# Mutational analysis of a minibinder against an HxlR-type helix-turn-helix protein

A lone phenylalanine, set among many arginines, distinguishes this site on an HTH hxlR-type domain-containing protein from Actinomycetes. The binder is a 72-residue helical miniprotein. All structures and effects described here are predictions, and none comes from a binding measurement.

Target sequence: MPAVLEGPLADLSAWKTDHCSLVKALELVGTRSTLLILREAYYGTTRFSGFARRIGITETVVARQLRQLTEAGLLARRPYRDEGGRTRDEYVLTDMGRDLLPVVIGLMQWADKHLQGRQPPLQYVEHGTGDPVTVELRTGDGRKVELDDLGIRLNPDWRRPRPQTGEH

Starting binder: VDEDGRRFYSRDEKERLAEGAFDRLYQRKNSNGRDIDDDDLDDAFDAMMDFVDNDDEEAEEAFFRYFAQFLR

Predicted starting complex, target first:
């Protein structure tokens, strides 16, 4: 059973996915390299050389994507002093970058379940207790929401962004 | 060219120069079989970030110091 399209959305022929938030997210983090960089950042990697050596793609791609994620605000440049007293930069997660953690872990857990053969290589647990961590859709009072119970409705407060200048 | 006679680079031009320099760096590493030191990689990346993000003579000089042999 699919999601419940409520109100005006019930007629699929009457609307389009204009200004789709998924498309906006993919424009920013919709490549293999950006997701791998974010994963490494969650592991604690902060220096370009660390990203480049841990990710099996060219340094040119890593440099471009790391710069773009920093420009977009998912990472921030932070000066630090290394063991030799030299000032260098770290590239550390912001709150914006941290907010993608459930998306990345959810994708990895999905792949663990459906694409790994016998056992997944990693487990995700609460540190200290060892309690398993899962990513799920839930209501504010904690009830799990399945696909056929998911309601999708128009946000009554949303306003269509103005078209850019340059009429046809 | 700005008021000081210095060549002006648009952001798009800076990005293309930085990507070309890193691509040439990667190609040289593979052909020589030598690893580039992590500190040199980090310095090169930080210089690229300064070059692209700033219109600053020091950042420009640092970028070209690290990458001159990789640019044509």
């Amino acid at each position: 059973m699919p999601a419940v399209l409520e109100g005006p959305l019930a007629d699929l022929s009457a609307w389009k996915t204009d200004h789709c938030s998924l498309v906006k997210a993919l424009e920013l983090v919709g490549t293999r390299s950006t997701l791998l960089i974010l994963r490494e950042a969650y592991y604690g990697t902060t220096r370009f050389s660390g990203f480049a050596r841990r990710i099996g793609i060219t340094e040119t791609v890593v440099a471009r994507q790391l710069r773009q994620l920093t420009e977009a605000g998912l990472l921030a440049r932070r000066p630090y002093r290394d063991e030799g007293g030299r000032t260098r930069d770290e590239y550390v997660l912001t709150d914006m970058g941290r907010d993608l953690l459930p998306v990345v872990i959810g994708l990895m857990q999905w792949a663990d379940k459906h694409l790994q053969g016998r056992q997944p290589p990693l487990q995700y647990v609460e540190h200290g207790t060892g309690d398993p961590v899962t990513v799920e859709l839930r209501t504010g009072d904690g009830r799990k929401v399945e696909l056929d119970d998911l309601g999708i409705r128009l946000n009554p407060d949303w306003r269509r962004p103005r078209p850019q200048t340059g009429e046809h | 060219v700005d008021e000081d006679g210095r060549r002006f680079y648009s952001r798009d031009e800076k990005e293309r120069l930085a990507e070309g320099a890193f691509d040439r760096l990667y190609q040289r590493k593979n052909s020589n079989g030598r690893d580039i030191d992590d500190d040199d990689l980090d310095d090169a990346f930080d210089a690229m970030m300064d070059f692209v993000d700033n219109d600053d003579e020091e950042a420009e000089e640092a970028f070209f110091r690290y990458f001159a042999q990789f640019l044509r």

In the starting model, binder residues F22, L41 and F45 surround that phenylalanine, target F48. The binder's first helix runs past target E59, T60, R64 and R67, while its acidic second helix faces target R47, R53, R77, R86 and R88. Every mutation is in the binder, and each mutant is made from and compared with the best design so far.

1. F22->M + Y26->D + D46->N. Binder F22 rests on target F48, T60 and A63, Y26 on target E59, and D46 on target D89, with a hydrogen bond to target Y91. Predicted binding is essentially unchanged, and the starting design stays. M22 covers similar ground, D26 hydrogen-bonds to the target backbone at E59 and T60, and N46 keeps the Y91 bond. Either each change is tolerated or their effects cancel.

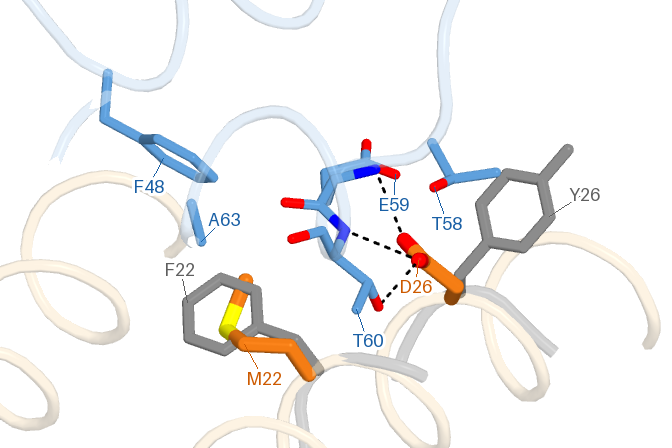
F22->M and Y26->D near target F48, E59, T60 and A63, with old side chains in gray, new ones in orange and target residues in blue. Each close-up shows one of several predicted models, with close polar atoms joined by dashes; some don't hold up in repeat predictions, and the text doesn't count them.

2. E15->I. On the first helix, E15 lies along target R67 and forms a salt bridge with it. The modelled interaction gets stronger, and the mutant becomes the best design so far. I15 still leans on R67, and binder E19 and D23 settle against target R64 and T60. Covering the arginine's hydrocarbon stem may be worth more here than an exposed ion pair.

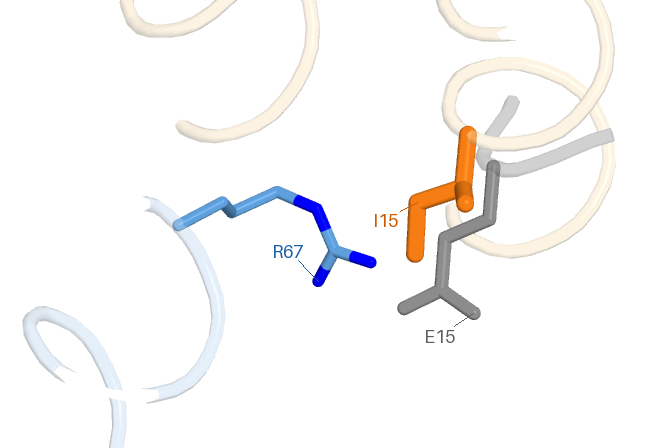
E15->I beside target R67.

3. D23->F + D38->E. Binder D23 touches and hydrogen-bonds to target T60, while D38, on the second helix, meets target S49 and pairs with target R53. The modelled interaction holds about level, so neither mutation is kept. F23 retains a backbone hydrogen bond to T60, and E38 repeats the aspartate's contacts, suggesting that either acid can reach R53.

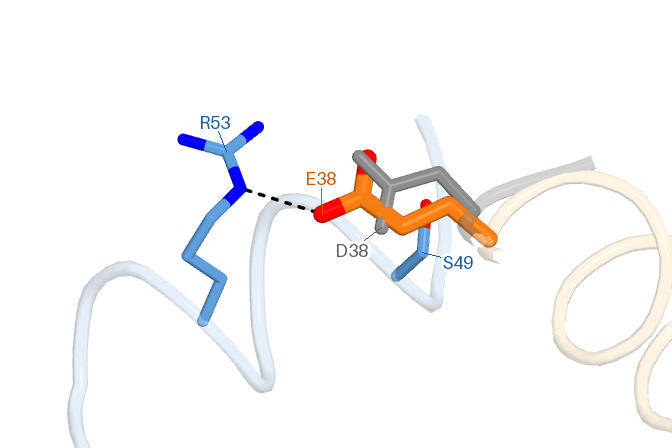
D38->E with target S49 and R53.

4. R11->F + I15->Q + D39->Y. Binder R11 pairs with target E71, I15 lies on target R67, and D39 bridges target R47 and R88. This combination is predicted to diminish binding sharply and is dropped. F11 only grazes the target, Q15 hydrogen-bonds to R67, and Y39 hydrogen-bonds to target D82 and R86. These bonds probably fail to repay the lost salt bridges, though no single mutation can be blamed.

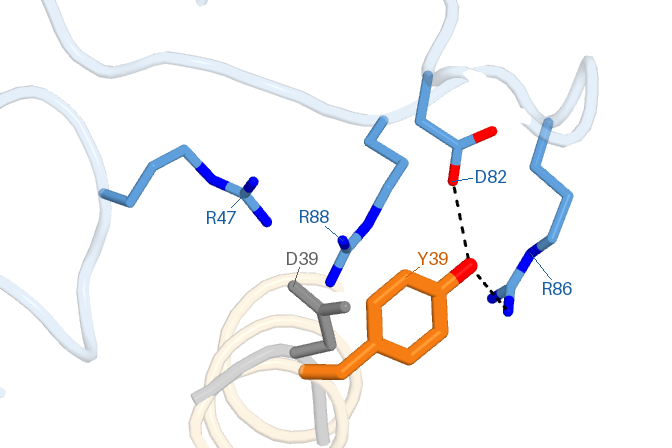
D39->Y among target R47, D82, R86 and R88.

5. Y26->D + K29->L. Late in the first helix, Y26 now rests on target T58, and K29 pairs with target E59 while lying near the positive target R53. The pair is predicted to boost binding and is carried forward. D26 hydrogen-bonds to the T60 side chain and the backbone of E59 and T60, where a target helix begins and exposed amides should welcome a carboxylate. L29 lies against E59, whose salt bridge passes to binder R34. Since Y26->D brought no net gain in mutant 1, the accompanying mutations seem to matter.

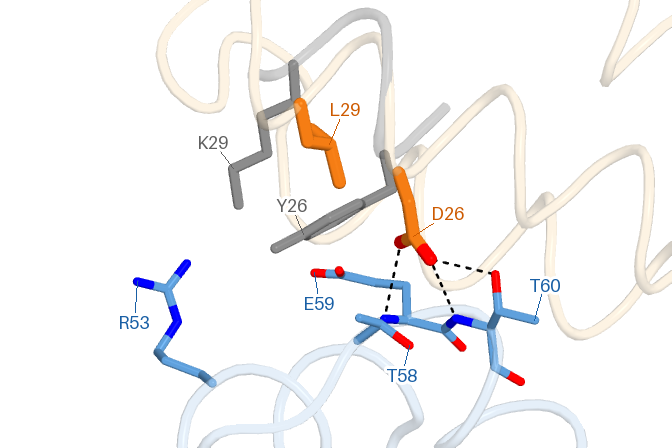
Y26->D and K29->L near target R53, T58, E59 and T60.

6. E19->S + F22->K + D26->L. Binder E19 pairs with target R64, F22 sits against target F48 and A63, and D26 holds the target backbone at E59 and T60. The modelled interaction gets much weaker, and the mutant is discarded. No reliable pose emerges, so new contacts cannot be described. Plausibly, removing two polar anchors while placing a charge on a nonpolar patch leaves the first helix with little grip.

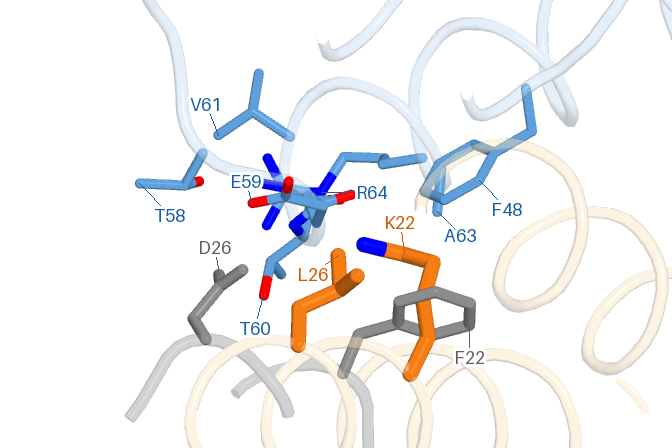
F22->K and D26->L, overlaid on the earlier design's pose, near target F48, E59, T60 and A63.

7. I15->F + D43->N + D46->Q + D53->Q. Binder I15 touches target R67, and D43 pairs with target R86 and R88. Binder D46 hydrogen-bonds to target Y91 and the D89 backbone, and D53 just brushes target R77. Together the mutations are predicted to diminish binding greatly, and none is retained. F15 stays on R67 and Q53 bonds to R77, but N43 has only a hydrogen bond to R88, and Q46 misses Y91. The losses at 43 and 46 are the likeliest causes.

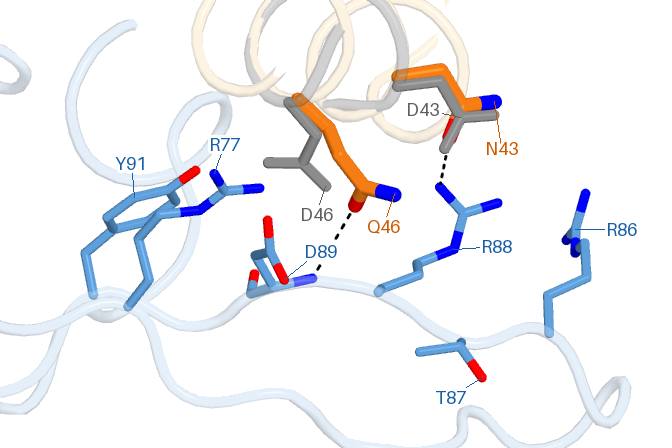
D46->Q and D43->N near target R86, R88, D89 and Y91.

8. R11->S + D38->E + D46->E + V52->K. The original residues meet target E71, R53, D89 with Y91, and R67, respectively. A far weaker modelled interaction results, leaving the best design so far in place. S11 has no lasting contact, although K52 takes over the pairing with E71. E46 gains a salt bridge to target R88 but, like glutamine, loses Y91, which hints that this position needs a short side chain. E38 behaves as in mutant 3.

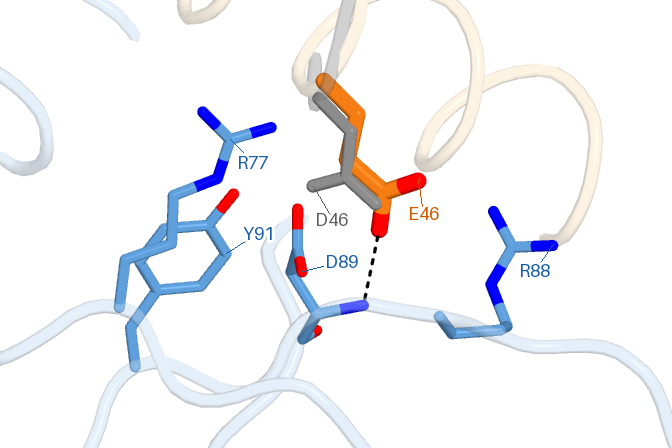
D46->E with target R77, R88, D89 and Y91.

9. D43->N + M49->E. On the second helix, D43 pairs with target R86 and R88, and M49 nestles among target R67, T70, R77 and Y91. The modelled interaction gets markedly weaker, and both mutations are set aside. N43 again forfeits its salt bridges. E49 pairs with R67 but leaves the rest of the methionine's niche, and binder D46 loses its bond to Y91. A charge probably substitutes poorly for that broad nonpolar contact, although N43 may share the cost.

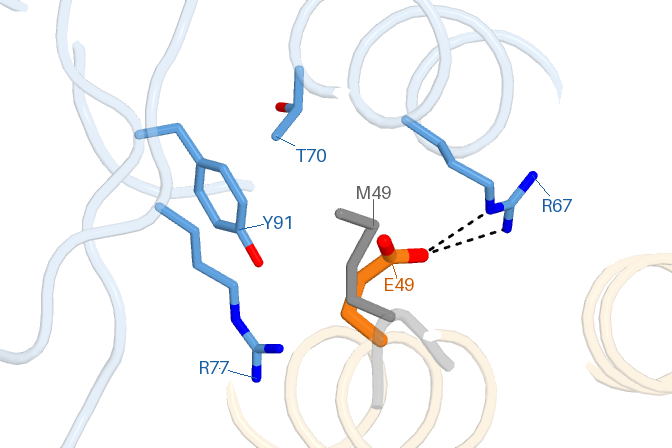
M49->E among target R67, T70, R77 and Y91.

10. R11->Q + D50->W. Both old residues form salt bridges, R11 with target E71 and D50 with target R77. The changes are predicted to diminish binding and are not adopted. Q11 makes no stable contact, and W50 scarcely reaches R77. Binder D53 picks up that arginine, but apparently without making up for the losses.

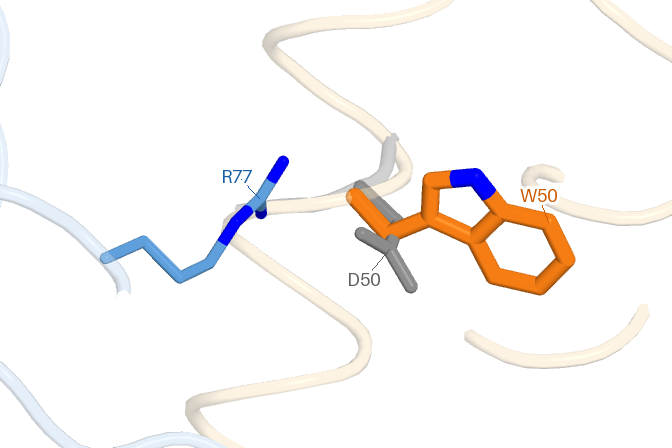
D50->W beside target R77.

11. E3->Y + D23->E + D40->T. Binder D23 hydrogen-bonds to target T60, whereas E3, in a loop, and D40, on the second helix, have no steady partner on the target. The modelled interaction gets stronger, making this the best design so far. E23 keeps just the backbone bond to T60, and Y3 and T40 stay out of contact. The contacts do not explain the gain.

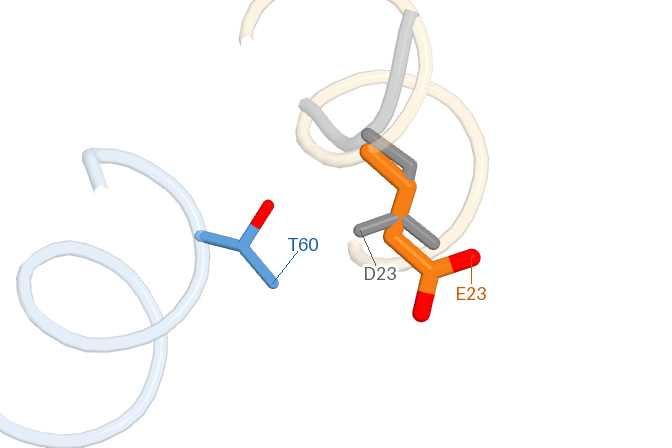
D23->E beside target T60.

12. L29->F. Binder L29 lies against target E59. The larger residue is predicted to diminish binding, so leucine stays. F29 holds no steady contact with the target, suggesting that a rigid ring fits this edge less well than a branched aliphatic chain.

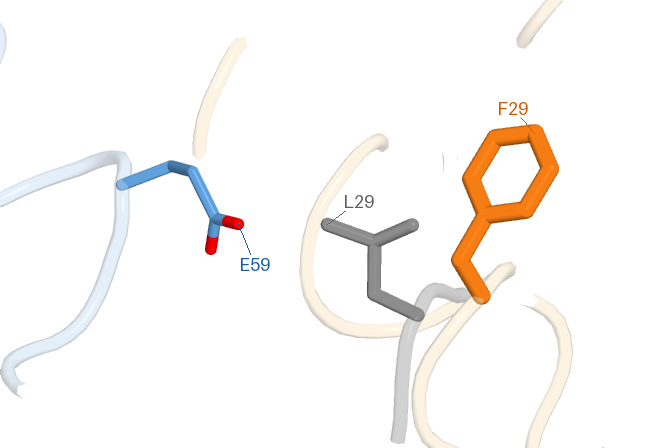
L29->F near target E59.

13. R11->I + I15->Y + M49->N. Binder R11 pairs with target E71, I15 covers target R67, and M49 spans target R67, T70, R77 and Y91. With these replacements the modelled interaction gets weaker, and they go no further. I11 loses contact, Y15 exchanges R67 for a hydrogen bond to E71, and N49 hydrogen-bonds to R67 and Y91. As in mutant 9, binder D46 loses Y91. Polar bonds again seem a poor trade for nonpolar packing, though the effects cannot be separated.

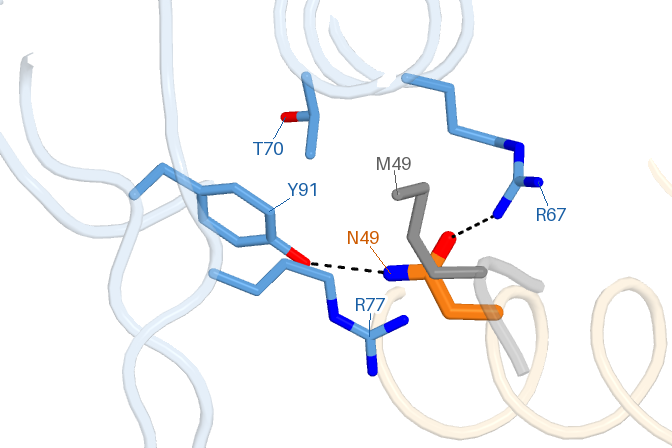
M49->N among target R67, T70, R77 and Y91.

14. D26->R. Binder D26 touches target T58 and hydrogen-bonds to target T60 and the E59 backbone, despite lying near that glutamate's charge. Reversing the charge is predicted to diminish binding, and aspartate is retained. R26 rests on T58 and E59 without a salt bridge, and the backbone bonds from positions 22, 23 and 26 disappear. Accepting hydrogen bonds from the helix end appears to count for more than matching the neighbouring charge.

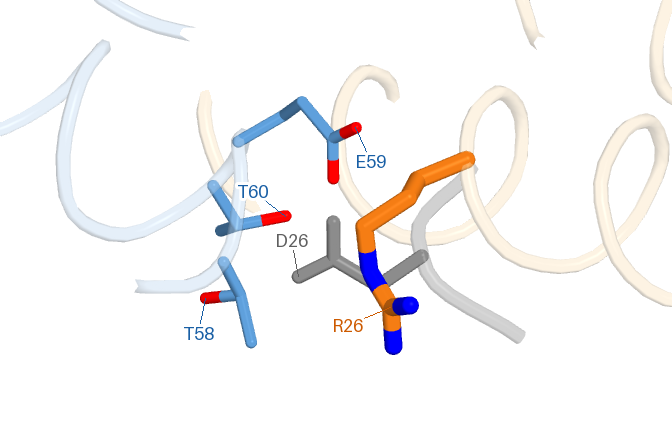
D26->R with target T58, E59 and T60.

15. R24->I + D46->N + E61->R + Y66->H. Binder D46 bonds to target Y91 and sits against the like-charged target D89. R24, on the first helix, and E61 and Y66, on the third, make no steady target contact. The set is predicted to boost binding and is carried forward. N46 preserves both contacts without the repulsion, and binder L25 and L41 now touch target E59 and S49. The other new residues remain out of contact. Charge relief may contribute, but N46 is never tested alone and also appears in the neutral mutant 1.

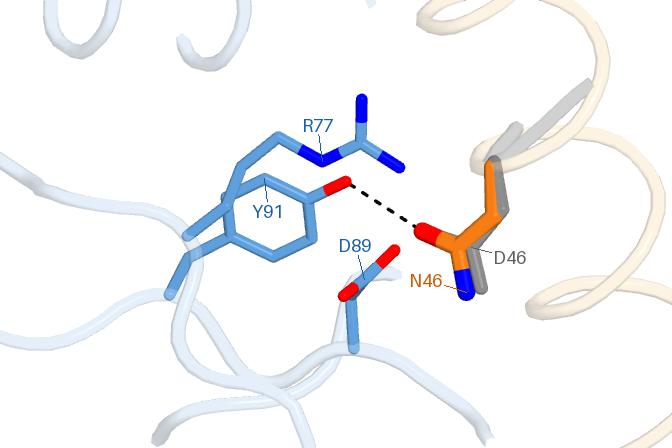
D46->N with target R77, D89 and Y91.

16. E23->I + R34->E. Binder E23 has a backbone hydrogen bond to target T60, and the loop residue R34 pairs with target E59. The modelled interaction gets weaker, so the mutant is rejected. I23 keeps the backbone bond, while E34 loses contact and binder L25 comes off E59. Because position 23 accepts even phenylalanine in mutant 3, the lost salt bridge is the more probable cause.

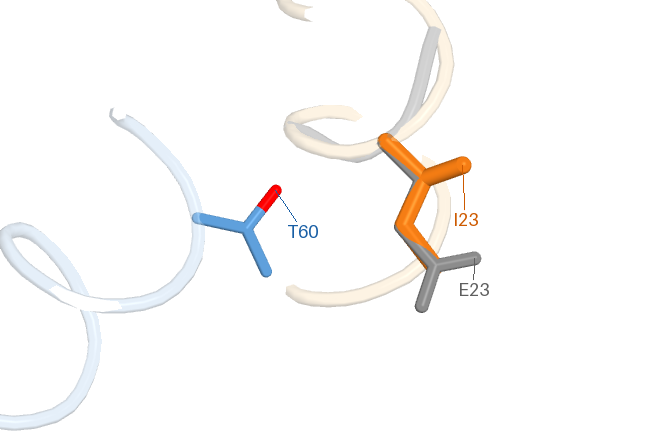
E23->I beside target T60.

Mutant 15 is the best design overall, with a confidently modelled interface and far stronger predicted binding than the start. It carries E3->Y + E15->I + D23->E + R24->I + Y26->D + K29->L + D40->T + D46->N + E61->R + Y66->H.

Final binder: VDYDGRRFYSRDEKIRLAEGAFEILDQRLNSNGRDIDDDTLDDAFNAMMDFVDNDDEEAERAFFRHFAQFLR

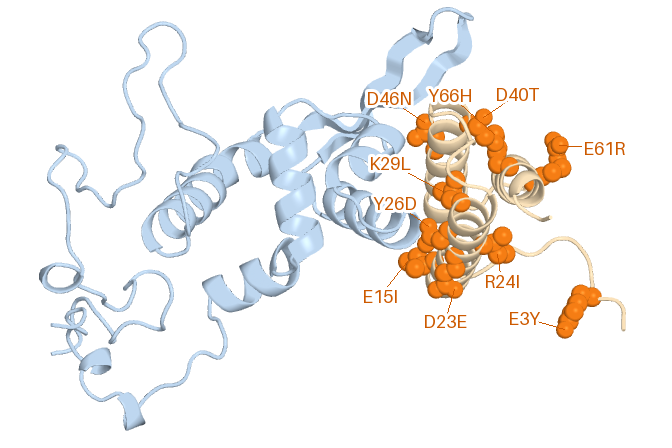
The final complex, with the target in pale blue, the binder in pale orange and side chains that differ from the start as orange spheres.

The predictions favor a nonpolar centre ringed by matched charges. Binder F22, L41 and F45 cover target F48, although the last two are never varied, and M49 lies among target R67, T70 and Y91. Single mutations support isoleucine over glutamate at binder position 15, against target R67, and aspartate over arginine at 26, facing the target backbone at E59 and T60. They also support leucine over phenylalanine at 29.

Evidence from combined mutations is less direct. It favors a short hydrogen-bonding residue at binder position 46 for target Y91, and arginines at 11 and 34 for target E71 and E59. It also favors keeping the acids at binder positions 19, 39, 43 and 50, which face target R64, R47, R86, R88 and R77. The models argue against polar or charged residues at 22 and 49, longer side chains at 46, and removal of these surrounding salt bridges.